# Shaping a nanobody against a DUF541 domain

The site on this DUF541 domain-containing protein from Thermoplasmata posed a mixed chemical problem. A helix, a strand and nearby loops placed hydrophobic side chains beside amides, hydroxyls and acids. A binder had to cover the greasy patches while leaving the polar groups a partner or access to water.

Target sequence: MDKTITVTGSGTAYATPDAAVVNGEIIGTVADYSEAVRSSAEALTSIRKSIGEAGFDMDDLKTTNFSVDTVYKNGSAGTAEFAGYRYMHGISITTDADGESLGRLLQALTSCSQAPEFRVSYIVRDPSEPMREARQAAVKDAKHRARELALAADVKLGGIVSISYASNNCSVSPRARMFSAMAVDAVPKDAEFHDSVTIQWEII

Starting nanobody (VHH): QVQLQESGGGLVQAGGSLRLSCAASGSVFSKSLMGWYRQAPGKQREFVAISLSGLTVYAGSVKGRFTISRDNAKNTVYLQMNSLEPEDTAVYYCNVATKRGDYWGQGTQVTVSA

The two are predicted to dock like this:
């Protein structure tokens, strides 16, 4: 009975990253569980001291996860033998995206003997505005598509029947995160914010 | 131990270009941080550029004009300096940061005349 057009619109907005997140994992294998906890804590303390000496707030170095698992090795005749405890301690620190701040941080971390290998990601600290822009663009796109469909089908677009929007529709991706020996890719690219919405109209 | 040898400095007019090289001897790994710093007379040493595992980072004052590159097979880092300004005049130092410590070259002079 109901005559309707249902359309999903997509929208995109961009923002320049203003922060860099440096992540790493402290990993080791030890014979005793208490040694795993102590060794991980000592490494974290050393890393905090290094960044503090470089002028960063030591409390900005955060733990993202911590786990200790038993490790087994192959024994005689294929039996599993206890090989120790493996700890994994995720750490993260965020700094401004400018080269002076990030360079100072990376040098401090790389020079710290207790520091793991690090990965760097550029982010937008407050994505609320580009997310709002992407959502608004998605609504505009849905309206445009619905008008096109109505015209092509020789019908008229009526009132909106429903708007369906899931809070998890919005996604963020960097436009380019390639690192190259050519060095042209050294400049952080705008982050892309995407959203979608599904709108249903009556047709007349 | 890591020993560093810079080369490629010199005198150039404003708007000109230079390419600095830094050859590292000893145990330098692809995971080491390699970079360039500079010190003008009467000023503190300042960051110019670094390269780490394909990541490149630049000081704001040189971004878009300078390009760092790295040849891991030769243990060599380069700094291509374009559109040079008199404010770029400094001694340029090569740096390698490792878990065993920081290593610095002796420096190469770059002078940019107006």
């Amino acid at each position: 009975m109901d005559k309707t057009i249902t359309v999903t619109g997509s929208g995109t907005a961009y923002a320049t990253p203003d922060a860099a997140v440096v992540n790493g994992e402290i990993i080791g294998t030890v014979a005793d569980y208490s040694e795993a906890v102590r060794s991980s804590a000592e490494a974290l303390t050393s890393i905090r001291k290094s960044i503090g000496e470089a002028g960063f707030d030591m409390d900005d170095l955060k733990t993202t996860n911590f786990s200790v698992d038993t490790v087994y090795k192959n024994g005689s005749a294929g039996t599993a033998e206890f090989a120790g405890y493996r700890y994994m301690h995720g750490i993260s620190i965020t700094t401004d995206a400018d080269g002076e701040s990030l360079g100072r941080l990376l040098q401090a971390l790389t020079s710290c003997s207790q520091a793991p290998e690090f990965r760097v990601s550029y982010i937008v600290r407050d994505p609320s505005e580009p997310m709002r822009e992407a959502r608004q663009a998605a609504v505009k796109d849905a309206k445009h598509r619905a008008r096109e469909l109505a015209l092509a089908a020789d019908v008229k677009l009526g009132g909106i029947v429903s708007i369906s929007y899931a809070s998890n529709n919005c996604s963020v991706s960097p436009r380019a995160r390639m690192f190259s020996a050519m060095a042209v890719d050294a400049v952080p690219k705008d982050a892309e914010f995407h959203d979608s919405v599904t709108i249903q109209w009556e047709i007349i | 131990q890591v020993q560093l040898q810079e080369s490629g400095g010199g005198l150039v007019q404003a708007g000109g270009s230079l390419r600095l090289s830094c050859a590292a001897s000893g145990s330098v790994f692809s995971k080491s941080l390699m970079g360039w710093y500079r010190q003008a007379p009467g000023k503190q040493r300042e960051f110019v550029a670094i390269s780490l595992s394909g990541l490149t980072v630049y000081a704001g004052s040189v971004k878009g004009r300078f390009t760092i590159s790295r040849d891991n097979a030769k243990n060599t880092v380069y700094l291509q300096m374009n559109s040079l300004e008199p404010e770029d005049t400094a001694v340029y130092y090569c740096n390698v940061a490792t878990k065993r410590g920081d290593y610095w070259g002796q420096g190469t002079q770059v002078t940019v005349s107006a």

All structures and binding effects described here came from computation, and none was measured in an experiment. Residues are numbered sequentially along each chain, without an antibody numbering scheme. Each candidate was built from the working design, the best one so far, and compared with it.

## The binder's face against the target helix

The first candidate was L33I/G54R. In the binder's CDR1, L33 rested against target L106 and T110, while G54 in CDR2 only grazed target F179. The pair was computed to be strongly unfavorable, and no reliable bound arrangement emerged. Isoleucine branches closer to the backbone than leucine and may have fitted the helix poorly, but the large, charged arginine could equally have been responsible.

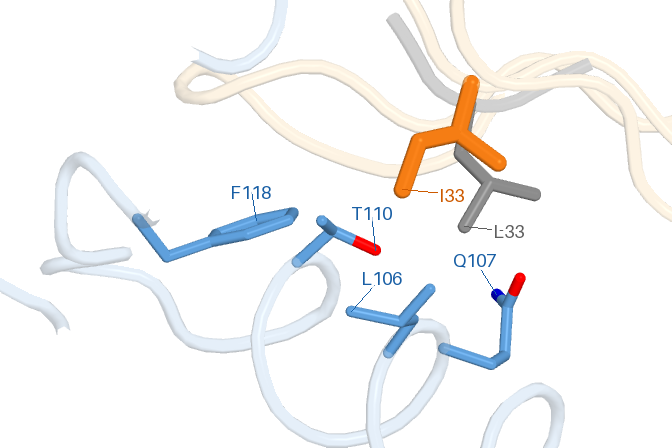
L33I is shown near target L106, Q107, T110 and F118, with the old side chain gray, the new one orange and target residues blue. In every panel, a dashed line is a polar contact in that particular model; only those that persist from model to model count as bonds in the text.

I50K/L55H/T56V altered CDR2, where I50 lay against target L106, L55 met target V120, and T56 had no lasting contact. This candidate came out far behind in the prediction and could not be placed with confidence. Putting a charge and a polar ring where hydrophobic side chains had met was a plausible cause, though the changes were not separated.

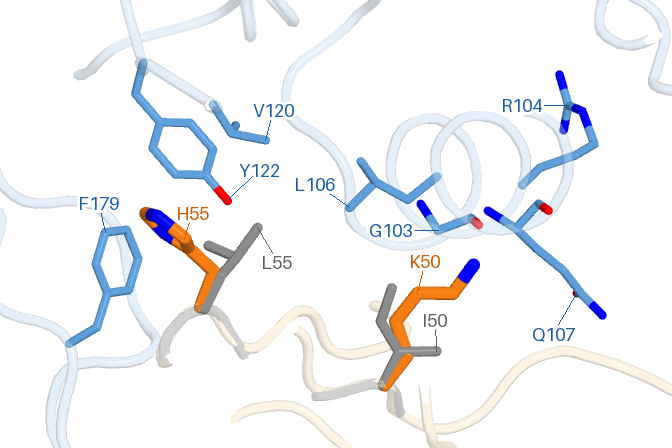
L55H and I50K are laid onto the earlier design's pose, with target residues including L106, V120 and Y122.

I50E/K99H/D102S combined a change at the L106 contact with two in CDR3. Binder K99 had leaned on target S113 and hydrogen-bonded to the backbone of A115, and binder D102 had hydrogen-bonded to target S111. The modelled interaction got much weaker, leaving no dependable pose. Burying glutamate against leucine would be costly, and histidine may have been too short to replace lysine. The starting sequence remained the working design.

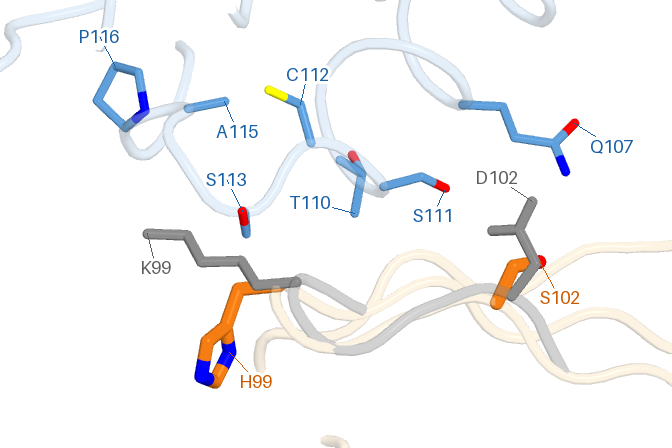
K99H and D102S are laid onto the earlier design's pose, beside target Q107 and the stretch from T110 to P116.

## CDR3 and the flank of CDR2

T98N changed a CDR3 residue that only brushed target T110 and S111. It was predicted to improve binding and was carried into the working design. N98 touched those residues just as lightly, but elsewhere binder L33 gained contact with target Q107, binder A59 met target E100, and binder D102 hydrogen-bonded to Q107. The benefit therefore seemed indirect, perhaps a shift in how the loop sat against the helix.

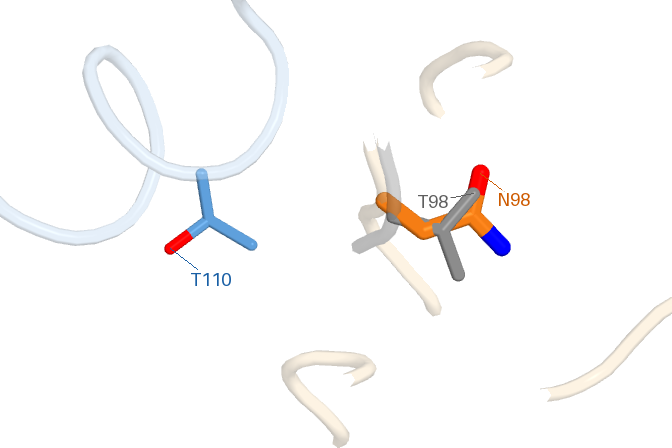
T98N is shown next to target T110.

T56E placed an acid at a CDR2 position that now skimmed target D185 and A186. The prediction was essentially unchanged, and the change was not kept. E56 made no lasting contact, although binder L52 picked up target L106. The glutamate probably stayed in water, where its charge mattered little.

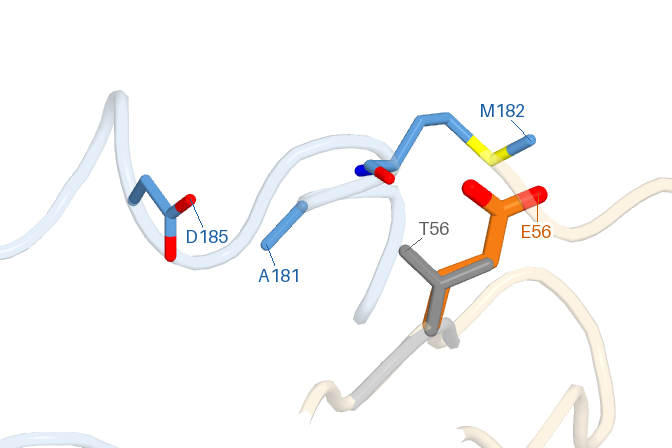
T56E is shown with target A181, M182 and D185.

In L33A/L52R/Y58Q, the outgoing L33 had covered target L106, Q107 and T110, L52 had rested on target F118, and Y58 had scarcely reached target G99. The combination was computed to be highly unfavorable and gave no trustworthy complex. Alanine may have left a gap over the helix, while arginine brought charge to a hydrophobic contact. No single change could be blamed.

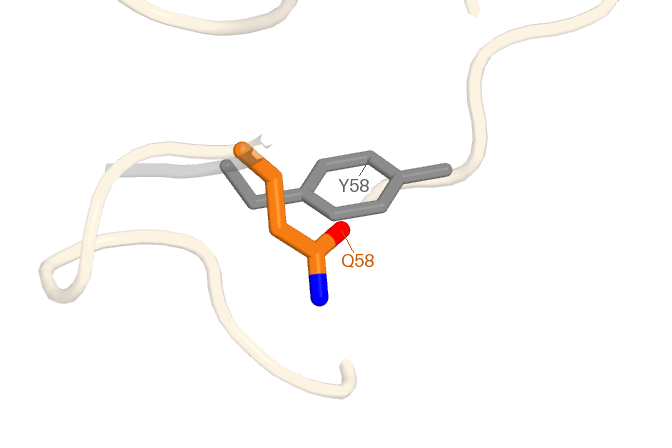
Y58Q is laid onto the earlier design's pose, with no target residue close enough to be drawn.

## Around target F118 and Q107

L52S/N98S/D102N replaced the binder's leucine on target F118, its asparagine near T110 and S111, and its aspartate bonded to Q107. It was predicted to impair binding severely. S52 had no steady contact, S98 remained marginal, and N102 hydrogen-bonded to both Q107 and S111. Binder K31 also lost its packing on target E117, as did binder K99 on target S113. The added hydrogen bond evidently did not offset the losses, among which the uncovering of F118 was a likely contributor.

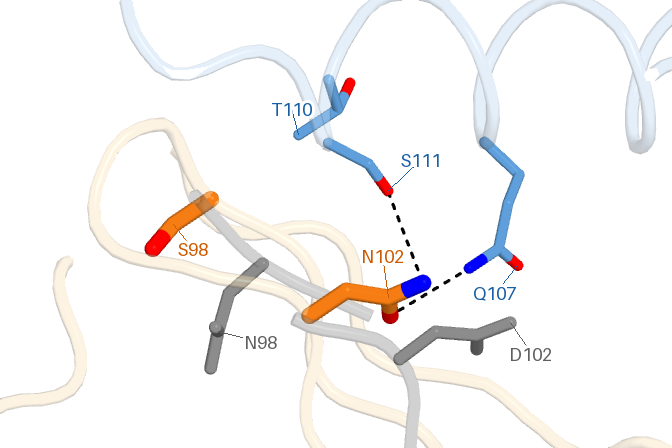
D102N and N98S are shown with target Q107, T110 and S111.

L52V/G101F shortened the side chain on target F118 and added a ring at a CDR3 glycine that lay just within reach of target S111. The candidate fell far behind in the prediction, with no credible pose to inspect. Valine kept the hydrophobic character of position 52, so the loss of glycine's small size and backbone freedom was the more tempting explanation, though this pair alone could not establish it.

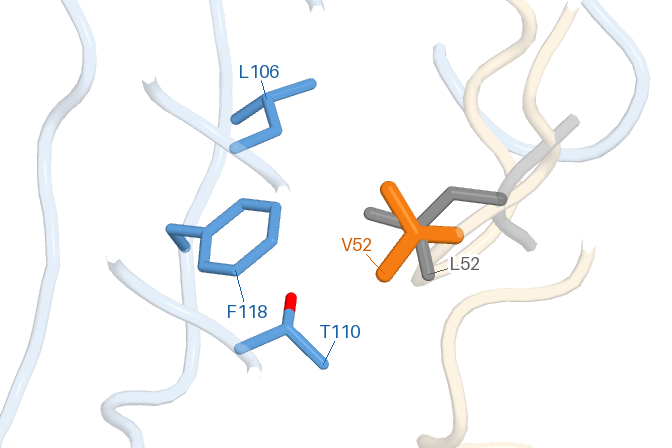
L52V is shown with target L106, T110 and F118.

L33M/A97G changed the binder leucine spanning target L106, Q107 and T110, along with a CDR3 alanine in slight contact with Q107, T110 and S111. The modelled interaction became much weaker, and the binder's placement was again uncertain. A more flexible side chain and a more flexible backbone may together have loosened the surface facing the helix.

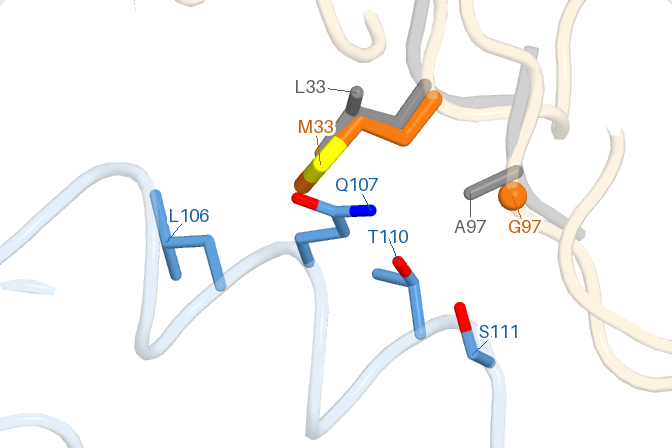
L33M and A97G are shown with target L106, Q107, T110 and S111.

L52V/D102S again changed the residue on target F118, this time with the aspartate that hydrogen-bonded to target Q107. It came out ahead in the prediction and became the working design. V52 still lay against F118, while S102 only grazed Q107 and S111. Packing was lost between binder K31 and target E117, and between binder A59 and target E100.

These contacts did not explain the gain, though serine may have been cheaper to strip of water than aspartate. Both changes had appeared in earlier candidates that fared badly, which shifted suspicion toward their companions there.

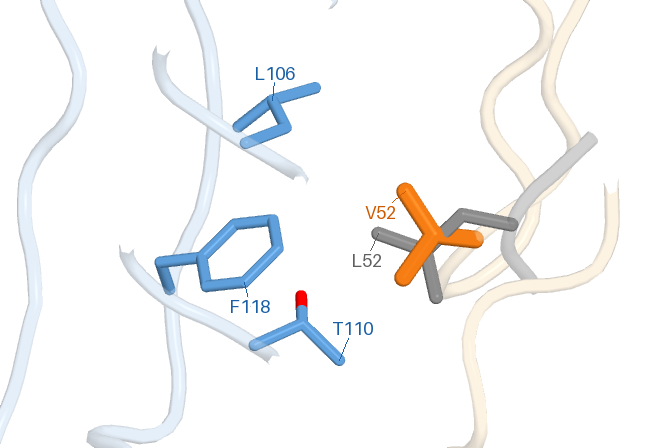
L52V is shown beside target L106, T110 and F118.

## The rim at target S113 and E117

T56E/K99R changed binder T56, now resting on target V184, and binder K99, which lay against target S113. The pair was computed to be about neutral and was set aside. E56 only brushed V184, D185 and A186, while R99 kept the S113 contact. One long, basic side chain apparently served about as well as the other.

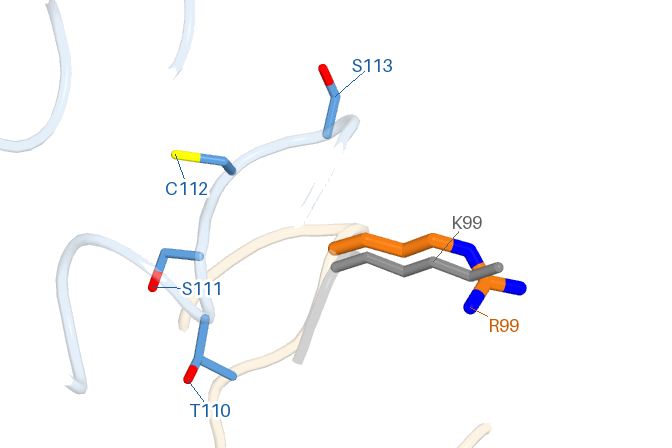
K99R is shown with target T110, S111, C112 and S113.

F29S/S53R/K99R involved a CDR1 phenylalanine with no steady target contact, a CDR2 serine at the fringe of target F118, and the lysine on target S113. The modelled interaction got stronger, and all three changes entered the working design. S29 stayed clear of the target. R53 packed against E117 and F118 and formed a salt bridge with E117, while R99 lay along S113 and A115 and hydrogen-bonded to the A115 backbone. Binder S102 gained a hydrogen bond to target Q107, and binder K63 lost contact with target V187.

Arginine suited position 53 chemically, offering a long chain for the aromatic ring and a positive tip for the acid. That made it a plausible contributor, but it was never tested alone.

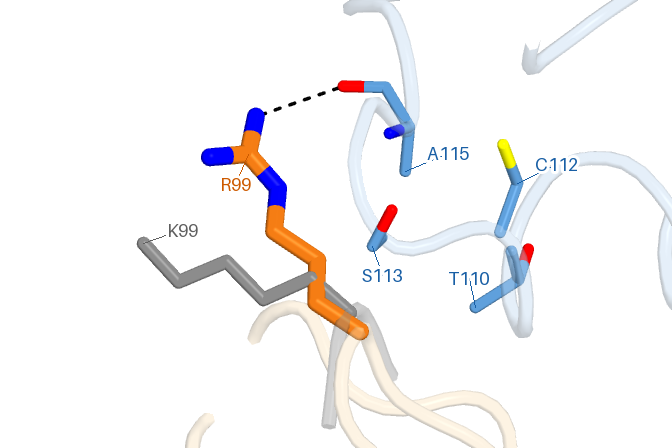
K99R is shown with target T110, C112, S113 and A115.

G101L, on its own, replaced the CDR3 glycine that lightly touched target S111. It was predicted to impair binding sharply. L101 found no lasting contact, and the loop's interactions were rearranged. Binder R99 and R100 made backbone-to-backbone hydrogen bonds with target T110 and S111, respectively, and R100 took over the S113 contact. R99 lost its bond to A115, and binder S102 lost its bond to Q107. Together with the G101F candidate, this suggested that the loop needed glycine's flexibility or small size.

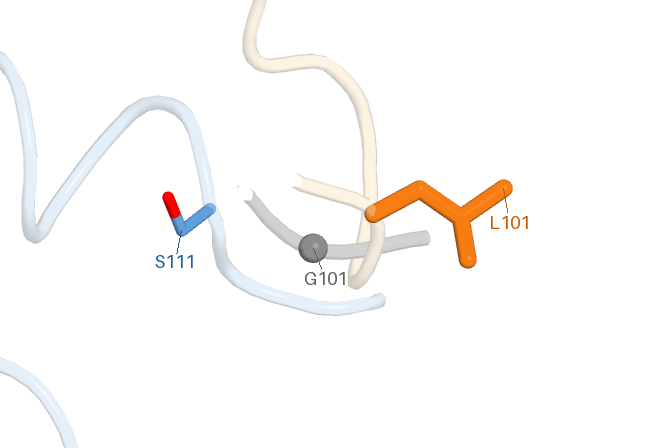
G101L is shown next to target S111.

G54V/R99S changed a CDR2 glycine with no steady contact and the arginine that engaged target S113 and A115. The result was computed to be unfavorable. V54 remained off the target, and S99 kept S113 but lost A115, although binder L33 regained target L106. Serine was probably too short to reach the A115 backbone, and valine may also have strained CDR2.

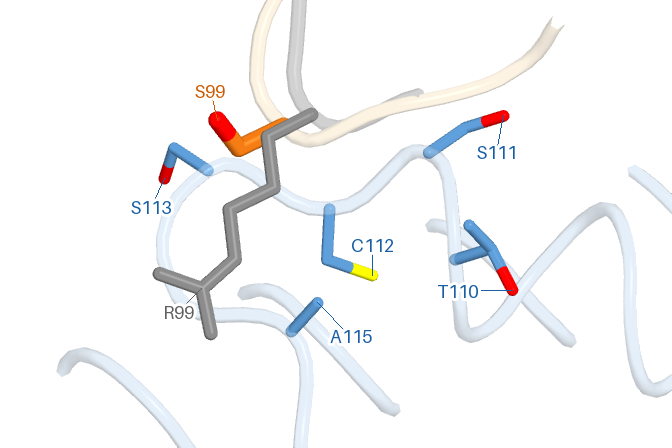
R99S is shown with target T110, S111, C112, S113 and A115.

N98L replaced the binder asparagine at the edge of target T110 and S111. It came out behind in the prediction and was not kept. L98 made only glancing contacts with T110, S111 and C112. Binder L33 gained target L106 and binder A97 gained T110, but R99 lost its packing on S113. As with T98N, position 98 seemed to act through its neighbors.

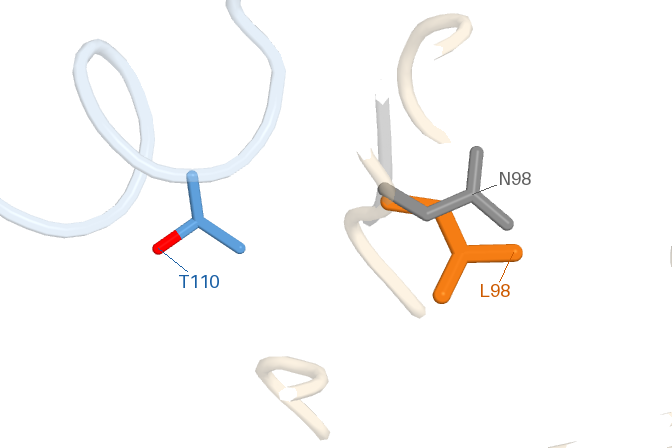
N98L is shown next to target T110.

## The interface as a whole

The best design carried F29S/L52V/S53R/T98N/K99R/D102S. It came out far ahead of the start in the prediction, with a confidently modelled interface.

Final sequence: QVQLQESGGGLVQAGGSLRLSCAASGSVSSKSLMGWYRQAPGKQREFVAISVRGLTVYAGSVKGRFTISRDNAKNTVYLQMNSLEPEDTAVYYCNVANRRGSYWGQGTQVTVSA

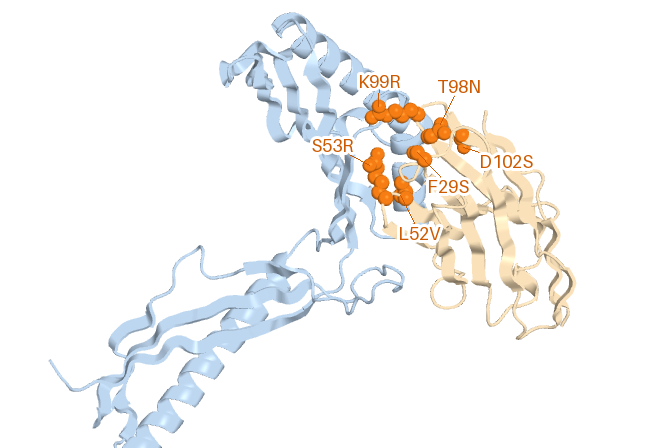
The whole final complex is shown with the target pale blue, the binder pale orange and the side chains that differ from the start as orange spheres.

The predictions favored hydrophobic cover over the target's helix and strand. Binder F47, I50 and V57 covered the helix from G99 to L106, L33 sat on Q107 and T110, V52 met F118, and L55 met V120. Around these, polar groups had specific partners: binder N95 and S102 hydrogen-bonded to Q107, and the G60 backbone to E100. Long, basic side chains suited the rim, with binder K31 and R53 pairing with target E117 and R99 reaching the A115 backbone.

Within CDR3, the predictions preferred asparagine at 98 and glycine at 101. They argued against bulk at 101 and, less certainly because those changes came in groups, against replacing L33, putting charge at 50, making 52 polar or shortening 99.